# Mutating a nanobody against a DUF1367 family protein

The starting design was a nanobody modelled against a largely helical face of a DUF1367 family protein, with CDR3 supplying most of the interface.

Target sequence: MAKYQMMKLPGGVLAPLNDDEAERLKSFQNHEQYEIEIKRQRNPAFHRKVFAFFNFCFECWSTDKTEWQYFDERTQFEKFRKDLTIMAGFFNKIYNIRGELRLEAKSLKYSEMEQDEFEACYNALINAAIKHIFNNTRDENTINQLYSFF

Starting nanobody: QVQLQESGGGLVQAGGSLRLSCAASGGTSSIKMMGWFRQAPGKEREFVAASGWRLGSTYYADSVRGRFTISRDNAKNTVYLEMNSLKPEDTAVYYCAADVYFYDSLDDPEYYDFWGQGTQVTVSS

Computed backbone of the complex, before any changes:
């Protein structure tokens, strides 16, 4: 499905971000009804940094102590990064039909994150990794490596 | 440095089959994901299929599910796309892509760092 870059304006109006996007919209008919899906613009730079960090932590982590060792590598990675995200404090609470609490990792999409929010996010992720993956290491090389992703 | 080379494209009648190959060389031990994308004239590059490099989970765009099969031969550092029941709308340049990281999405071309030059597939009606 093609994506269009839009700007939200007062009064519930969506306008194309620039003239190139406006040109792409000419294929749609005026005064027609459309169903649309709105997503905040991604921040690819932050997204790539946080996933480089997750991949590094994953390579340093041993799966042999979990039942996940029987999943394919991508599935192991997905479970790992979601657990680390929860351990960093980024989760939603959900309850099953028996009323038992489950934690669900939040999405870490930071398309409109301020510098302060960005730093709070990666500090929380690094602290979780130090504690749970690197056994509360004080090794400067390891700590510097973790910060170097951000 | 990972390098990718596609082959196997060509002209085929609707309902026909083709097999594309993508040979990887240089730094292949670091590859996590391999994917196929395609681009028709005047359109954006779109996801076709992806596979984990070392383990066999496969992923397909809805438009090709059941008709295309991605597979790999790690001894030859090669990924294949078996295309069956081809339709005129499958006409495109097909690109092989590789990524050295896992991401939460596998269908976004922005997250693949290595690309082949492409091979043309033309499906006549």
């Amino acid at each position: 499905m093609a994506k269009y870059q839009m700007m939200k304006l007062p009064g519930g109006v969506l306008a194309p971000l620039n003239d190139d996007e406006a040109e792409r919209l000419k294929s749609f008919q005026n005064h027609e009804q459309y169903e649309i899906e709105i997503k905040r613009q991604r921040n690819p730079a932050f997204h790539r940094k946080v996933f480089a960090f997750f991949n590094f932590c994953f390579e340093c982590w041993s799966t042999d102590k979990t039942e996940w060792q029987y999943f394919d590598e991508r599935t192991q990675f997905e479970k790992f990064r979601k657990d680390l995200t929860i351990m960093a404090g980024f989760f939603n609470k959900i309850y099953n039909i028996r009323g038992e609490l489950r934690l669900e990792a939040k999405s870490l999409k930071y398309s409109e994150m301020e510098q302060d929010e960005f730093e709070a996010c990666y500090n929380a992720l690094i602290n979780a990794a130090i504690k749970h993956i690197f056994n509360n290491t004080r090794d400067e090389n390891t700590i510097n490596q973790l910060y170097s992703f951000f | 440095q990972v390098q990718l080379q596609e082959s196997g494209g060509g002209l085929v009648q609707a309902g026909g089959s083709l097999r594309l190959s993508c040979a990887a060389s240089g730094g292949t031990s670091s590859i996590k994901m391999m994917g196929w994308f395609r681009q028709a004239p005047g359109k954006e590059r779109e996801f076709v299929a992806a596979s984990g490099w070392r383990l066999g989970s496969t992923y397909y765009a809805d438009s090709v599910r059941g008709r295309f099969t991605i597979s790999r031969d790690n001894a030859k550092n090669t990924v294949y796309l078996e295309m069956n029941s081809l339709k005129p709308e499958d006409t495109a340049v097909y690109y092989c892509a590789a990524d050295v990281y896992f991401y939460d999405s596998l269908d976004d071309p922005e997250y693949y760092d290595f690309w082949g030059q492409g091979t043309q597939v033309t499906v006549s009606s």

Structures and outcomes here are all computational, with each verdict resting on a predicted interface rather than an experiment. Numbering runs sequentially along each chain and follows no antibody scheme.

In the binder's CDR3, F102 lay against target E73, R74 and F77, while Y103 rested on target R48 and F51. Further along the loop, D104 and Y111 hydrogen-bonded to target H47, and D108 and D113 paired with target R42 and R48, respectively. From CDR1, K32 formed salt bridges with target E59 and E73, and from CDR2, S57 hydrogen-bonded to target D72. Binder M33, Y59 and L106 gathered around target R74. This design was the first reference, and each set of binder mutations was made on the reference of the moment, the best design so far.

1. L55N with F102R gave a far poorer predicted binder. Binder L55 had leaned on target D72 and E73, and F102 on target E73, R74 and F77. The mutant could not be placed reliably, so there were no new contacts to read. An arginine beside target R74 may have been unwelcome, but the two mutations were not separated.

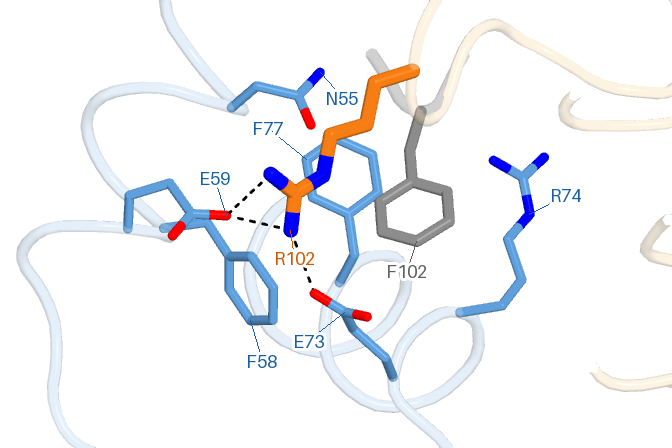
F102R among target N55, E59, E73, R74 and F77, with the old side chain in gray, the new one in orange and target residues in blue. In every panel, a dashed line is a polar contact in that particular model; only those that persist from model to model count as bonds in the text.

2. Y103H was predicted to weaken binding. The histidine kept the contact with target F51 and the backbone hydrogen bond to target R74, but no longer lay against target R48. Binder S57 also lost its hydrogen bond to target D72. The smaller, more polar ring probably covered this stretch of helix less well than tyrosine.

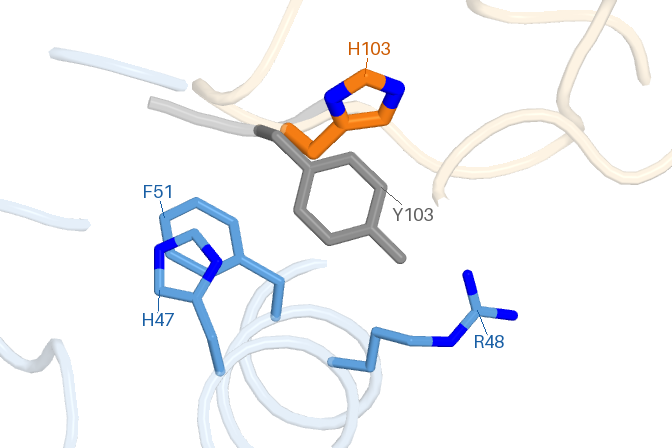
Y103H beside target H47, R48 and F51.

3. M33A and Y103D together ranked far worse, and left no trustworthy model of the complex. Alanine removed most of a side chain that had touched target R74, while aspartate put a short, charged group where a ring had covered target R48 and F51. Either loss of packing could have contributed.

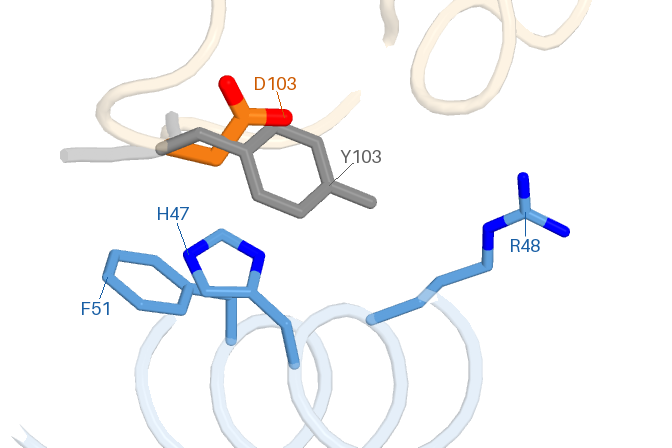
Y103D with target H47, R48 and F51.

4. M33E, L55R, Y101N and F102Y made a better predicted binder, which became the reference. Binder E33 still lay along target R74 and now formed a salt bridge with it, a natural pairing for an acid of that length. Binder R55 only grazed target F71 and D72, and N101 kept contact with target N55 while giving up A52. Binder Y102 preserved the phenylalanine's contacts and added a hydrogen bond to target E73. The new salt bridge was a plausible source of the gain, though no single mutation could be credited.

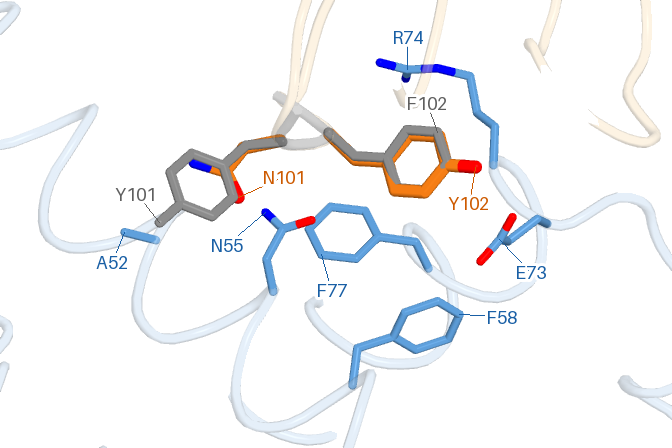
F102Y and Y101N near target A52, N55, E73, R74 and F77.

5. The reversion Y102F was predicted to strengthen binding. The ring still sat against target E73, R74 and F77, and the backbone still bonded to target N55, but the hydrogen bond to E73 was gone. Elsewhere, binder R55 gained a hydrogen bond to the backbone of target Q69, and Y111 to target H47. The hydroxyl may have cost more to strip of water than its bond repaid. This design became the reference, carrying M33E, L55R and Y101N forward.

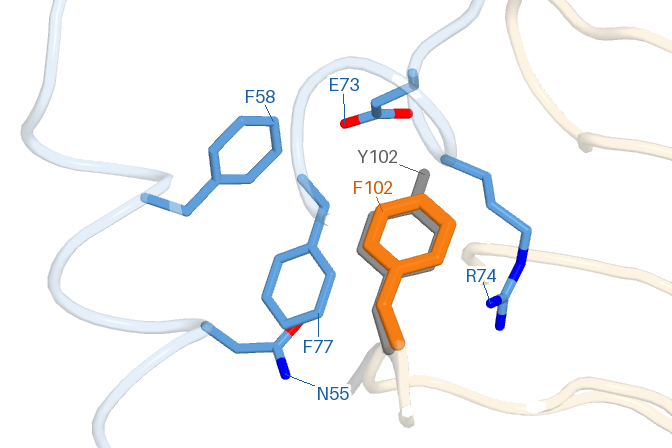
Y102F among target N55, F58, E73, R74 and F77.

6. With S57N and F102N, the design ranked far worse. Its placement was too uncertain to show whether binder N57 could still bond to target D72 as serine had. Asparagine at binder position 102 offered little to replace a phenyl ring against target F77, which seemed the likelier problem.

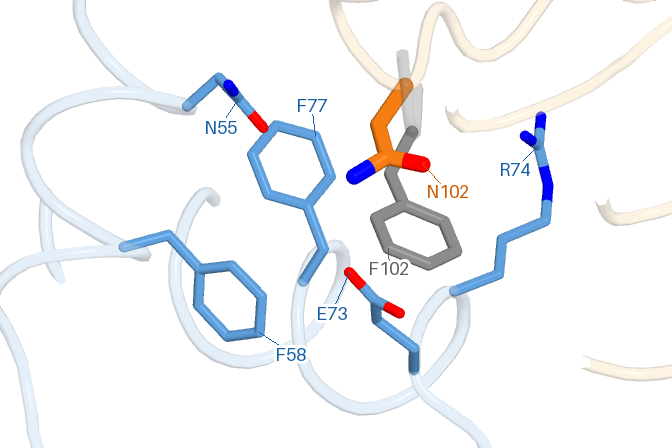
F102N with target N55, F58, E73, R74 and F77.

7. L106E alone was predicted to weaken binding sharply. Leucine had rested against target R74, so an acid might have looked like a good partner, yet no dependable binding arrangement emerged. Binder E33 already paired with that arginine, and CDR3 was rich in acids, so another carboxylate may have repelled its neighbors or disturbed the loop.

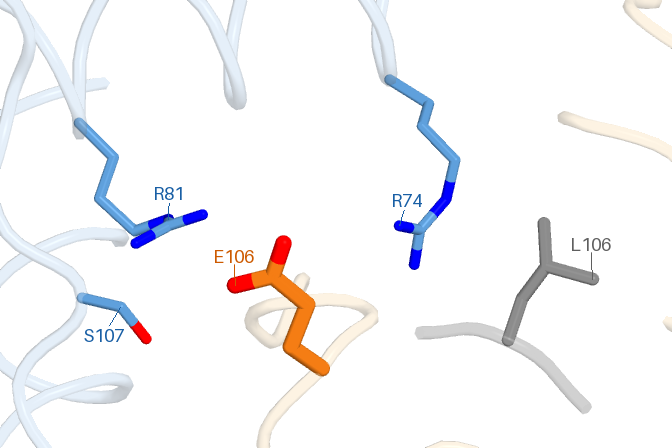
L106E, laid onto the earlier design's pose, near target R74, R81 and S107.

8. R54I, S57T, F102L and Y103W produced a much poorer predicted binder, with no reliable position on the target. The mutations removed the charge that binder R54 had paired with target E73, added a branch beside target D72, and reshaped both central aromatics. Leucine and tryptophan kept those positions hydrophobic, but in this combination that was not enough.

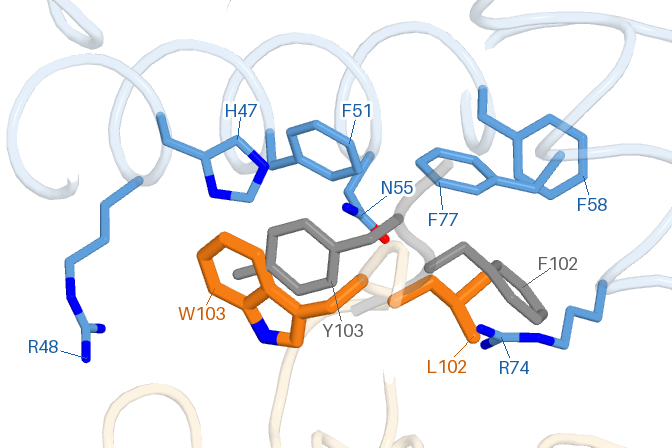
F102L and Y103W with target H47, R48, F51, R74 and F77.

9. F102R, this time by itself, ranked far worse. The arginine formed salt bridges with target E59 and E73, and kept both the backbone bond to target N55 and contact with F77. However, the ring's packing against target E73 and R74 disappeared, and binder K32 lost its bridge to E73. The arginine apparently competed for acids the binder already engaged, and its ion pairs did not make up for a well-seated phenyl ring.

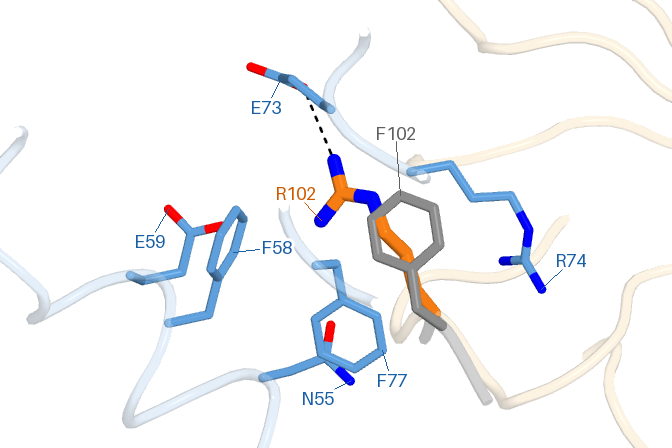
F102R beside target N55, E59, E73, R74 and F77.

10. Combining E33S, S57D, F102S and Y111R gave a far poorer predicted binder. The complex was too uncertain to inspect, but each mutation had a plausible cost. The serines removed the acid paired with target R74 and the ring against target F77. Binder D57 put an acid where target D72 had been the partner, and R111 put a base where tyrosine had bonded to target R42 and H47.

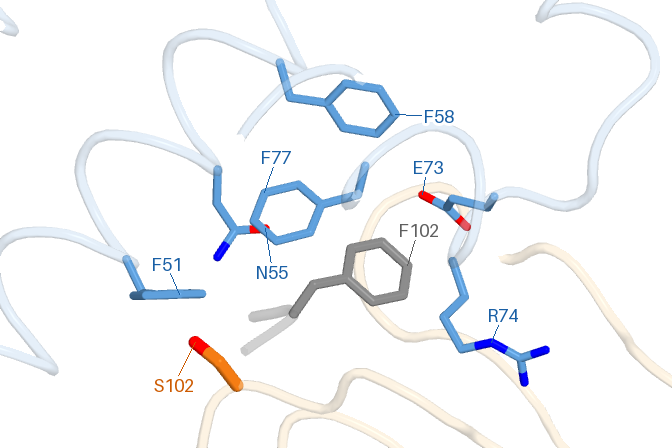
F102S with target F51, N55, F58, E73, R74 and F77.

11. S57R left the ranking essentially unchanged and was not carried forward. A salt bridge to target D72 replaced the serine's hydrogen bond and close contact. Meanwhile, binder R54 lost its bridge to target E73, and R55 its bond to target Q69. The gain and the losses within CDR2 seem to have cancelled.

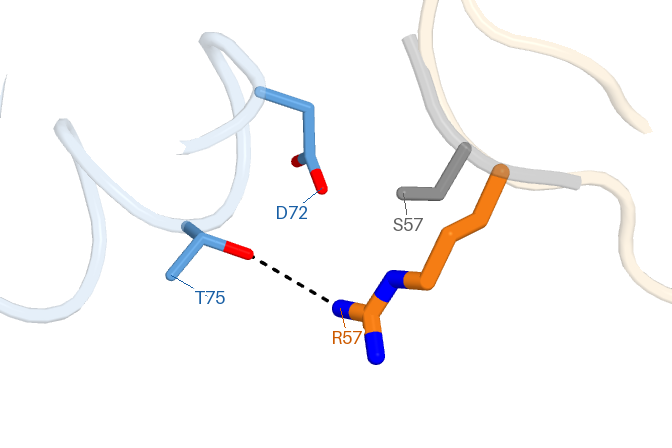
S57R near target D72 and T75.

12. N101Y with Y103G ranked worse. Binder Y101 touched target N55 as asparagine had. Glycine kept the backbone bond to target R74 but had no side chain to cover target H47, R48 and F51. Binder D104 gained a salt bridge with target R81, while E33 lost its packing against target R74, and R54 and R55 their links to target E73 and Q69. The missing ring was the likelier cause, in keeping with Y103H.

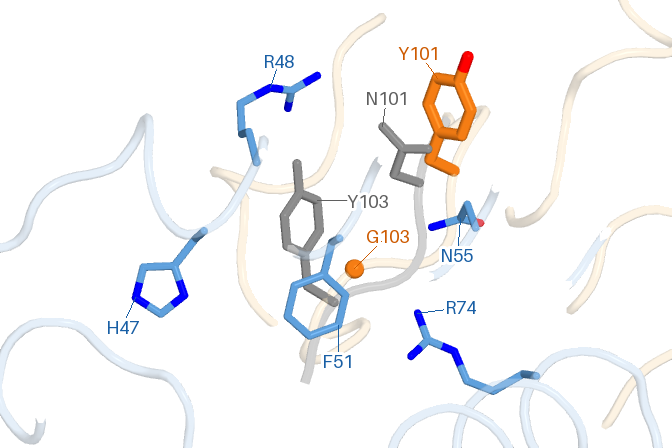
Y103G and N101Y beside target H47, R48, F51, N55 and R74.

13. S105Y was predicted to weaken binding greatly. The serine had only brushed target R74, whereas the tyrosine settled against target H47. Binder D104 and Y111 both lost their hydrogen bonds to that histidine. New contacts appeared, with D104 resting on H47 and pairing with target R81, and E110 meeting target P44. The bulky ring probably disrupted a polar arrangement worth more than these additions.

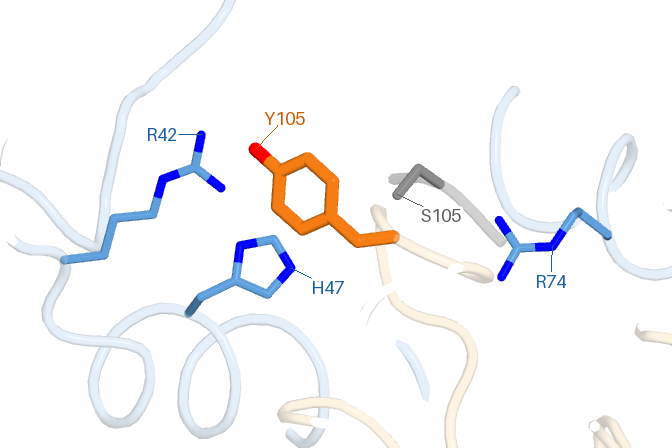
S105Y with target R42, H47 and R74.

14. N101K and Y103R yielded a far poorer predicted binder. Lysine still touched target N55, and arginine retained the backbone bond to target R74, but the tyrosine's cover over target H47, R48 and F51 was lost, as was the bond from binder Y111 to H47. Positive charge near target R48 may have compounded the loss of the ring.

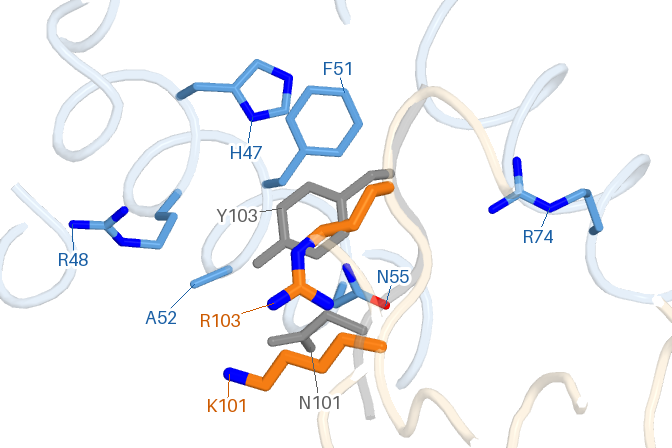
Y103R and N101K near target H47, R48, F51, N55 and R74.

15. D99L with L106S ranked better, and both passed into the new reference. Binder position 99 made no consistent target contact before or after, and S106 lay against target R74 as leucine had. Binder R54 gained a salt bridge with target E59, while K32 lost its bridge to target E73, S57 its hydrogen bond to target D72, and Y103 its backbone bond to target R74. These contacts did not explain the improvement. A change in how CDR3 was supported, or in its net charge, was possible.

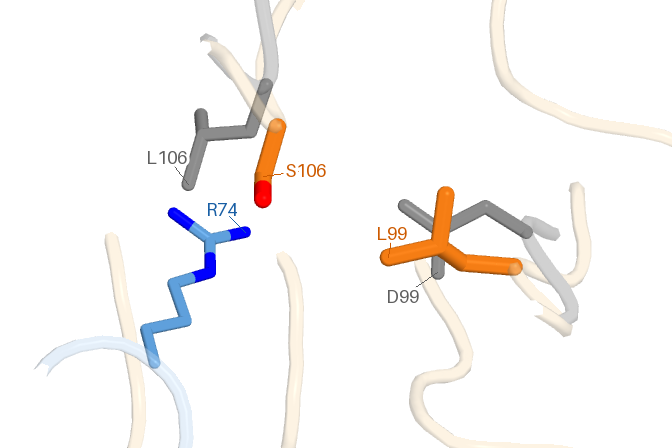
L106S and D99L with target R74.

16. Y59H, N101S, F102L and S106N together were predicted to weaken binding substantially. Binder H59 gave up the tyrosine's contacts with target D72 and R74, and S101 scarcely reached target N55. Binder L102 met target E73 and F77 but no longer R74, although N106 stayed against that arginine. Binder K32 and Y103 recovered the bonds lost in the previous design, but R54 lost its salt bridges and Y103 its contact with target R48. Smaller side chains seem to have thinned the packing, particularly around target R74.

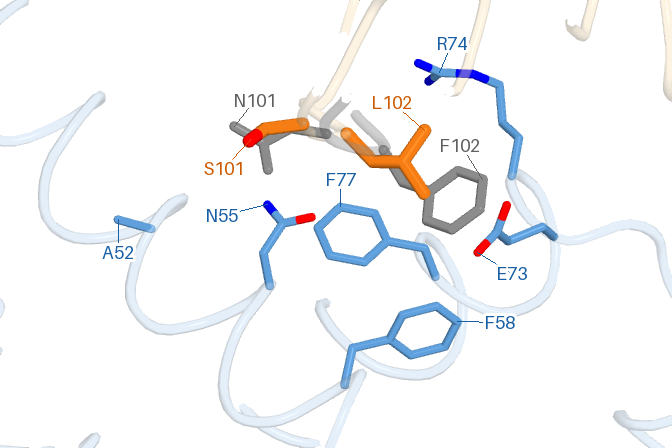
F102L and N101S among target A52, N55, E73, R74 and F77.

17. K32Y, F102E, Y103M and Y112N ranked far worse, and the nanobody found no well-defined seat. Binder K32 had paired with target E59, whereas Y112 had been only marginally in touch with target R74. Losing that charge and both central rings, while introducing an acid near target E73, offered several explanations that could not be told apart.

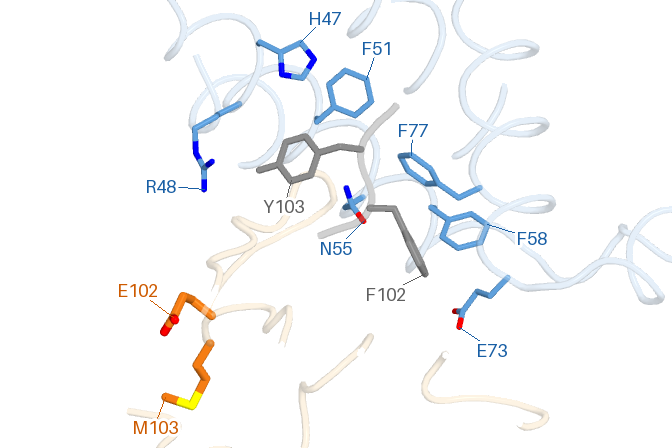
Y103M and F102E, laid onto the earlier design's pose, with target H47, R48, F51, E73 and F77.

18. S57T, Y59F, N101G and Y103A made a much poorer predicted binder, again without a credible complex. The CDR2 mutations, near target D72, were chemically mild. The more likely damage was in CDR3, where glycine removed the side chain touching target N55 and may have loosened the loop, and alanine removed the ring over target H47, R48 and F51.

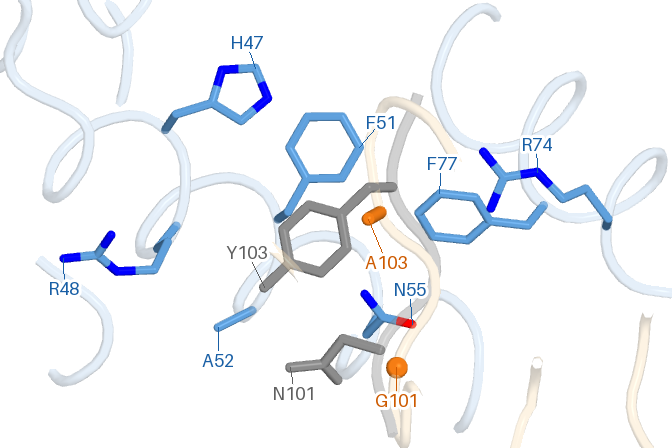
Y103A and N101G beside target H47, R48, F51, A52 and N55.

The best design overall was design 15, which carried M33E, L55R, D99L, Y101N and L106S. It was a far better predicted binder than the start, and its interface was modelled with confidence.

Final nanobody: QVQLQESGGGLVQAGGSLRLSCAASGGTSSIKEMGWFRQAPGKEREFVAASGWRRGSTYYADSVRGRFTISRDNAKNTVYLEMNSLKPEDTAVYYCAALVNFYDSSDDPEYYDFWGQGTQVTVSS

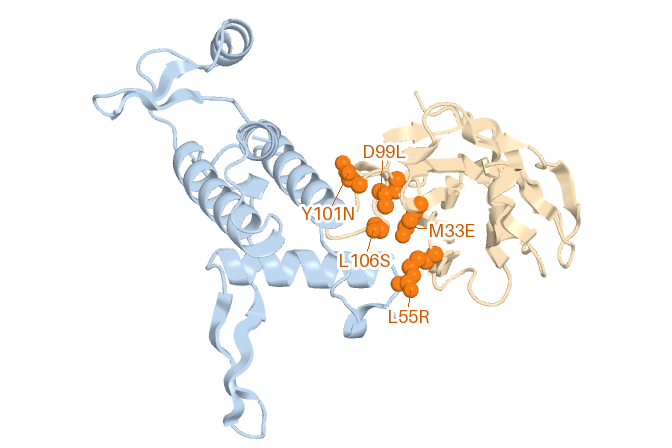
The whole final complex, with the target in pale blue, the binder in pale orange and side chains that differ from the start as orange spheres.

Against this target, the predictions favored an aromatic pair at the center of CDR3. Binder position 102 did best as phenylalanine against target E73, R74 and F77, beating both tyrosine and arginine in direct comparisons despite their added polar bonds. Position 103 did best as tyrosine across target H47, R48 and F51. Every design that replaced it ranked lower, though only histidine was tested alone.

Around that pair, the favored design matched the target's charges. Binder E33 and D107 paired with target R74, D113 with target R48, K32 with target E59, and R54 with both E59 and E73. Binder R55 bonded to the backbone of target Q69, Y59 and S106 lay against target R74, N101 touched target N55, and D104 and Y111 engaged target H47. The retained mutations arrived in groups, so their individual worth remained unknown. The predictions argued against trading either central ring for a small or charged residue, placing glutamate at binder position 106, or crowding target H47 with a bulky ring at position 105. They also gave no reason to pursue a new salt bridge at the expense of existing packing and neighboring bonds.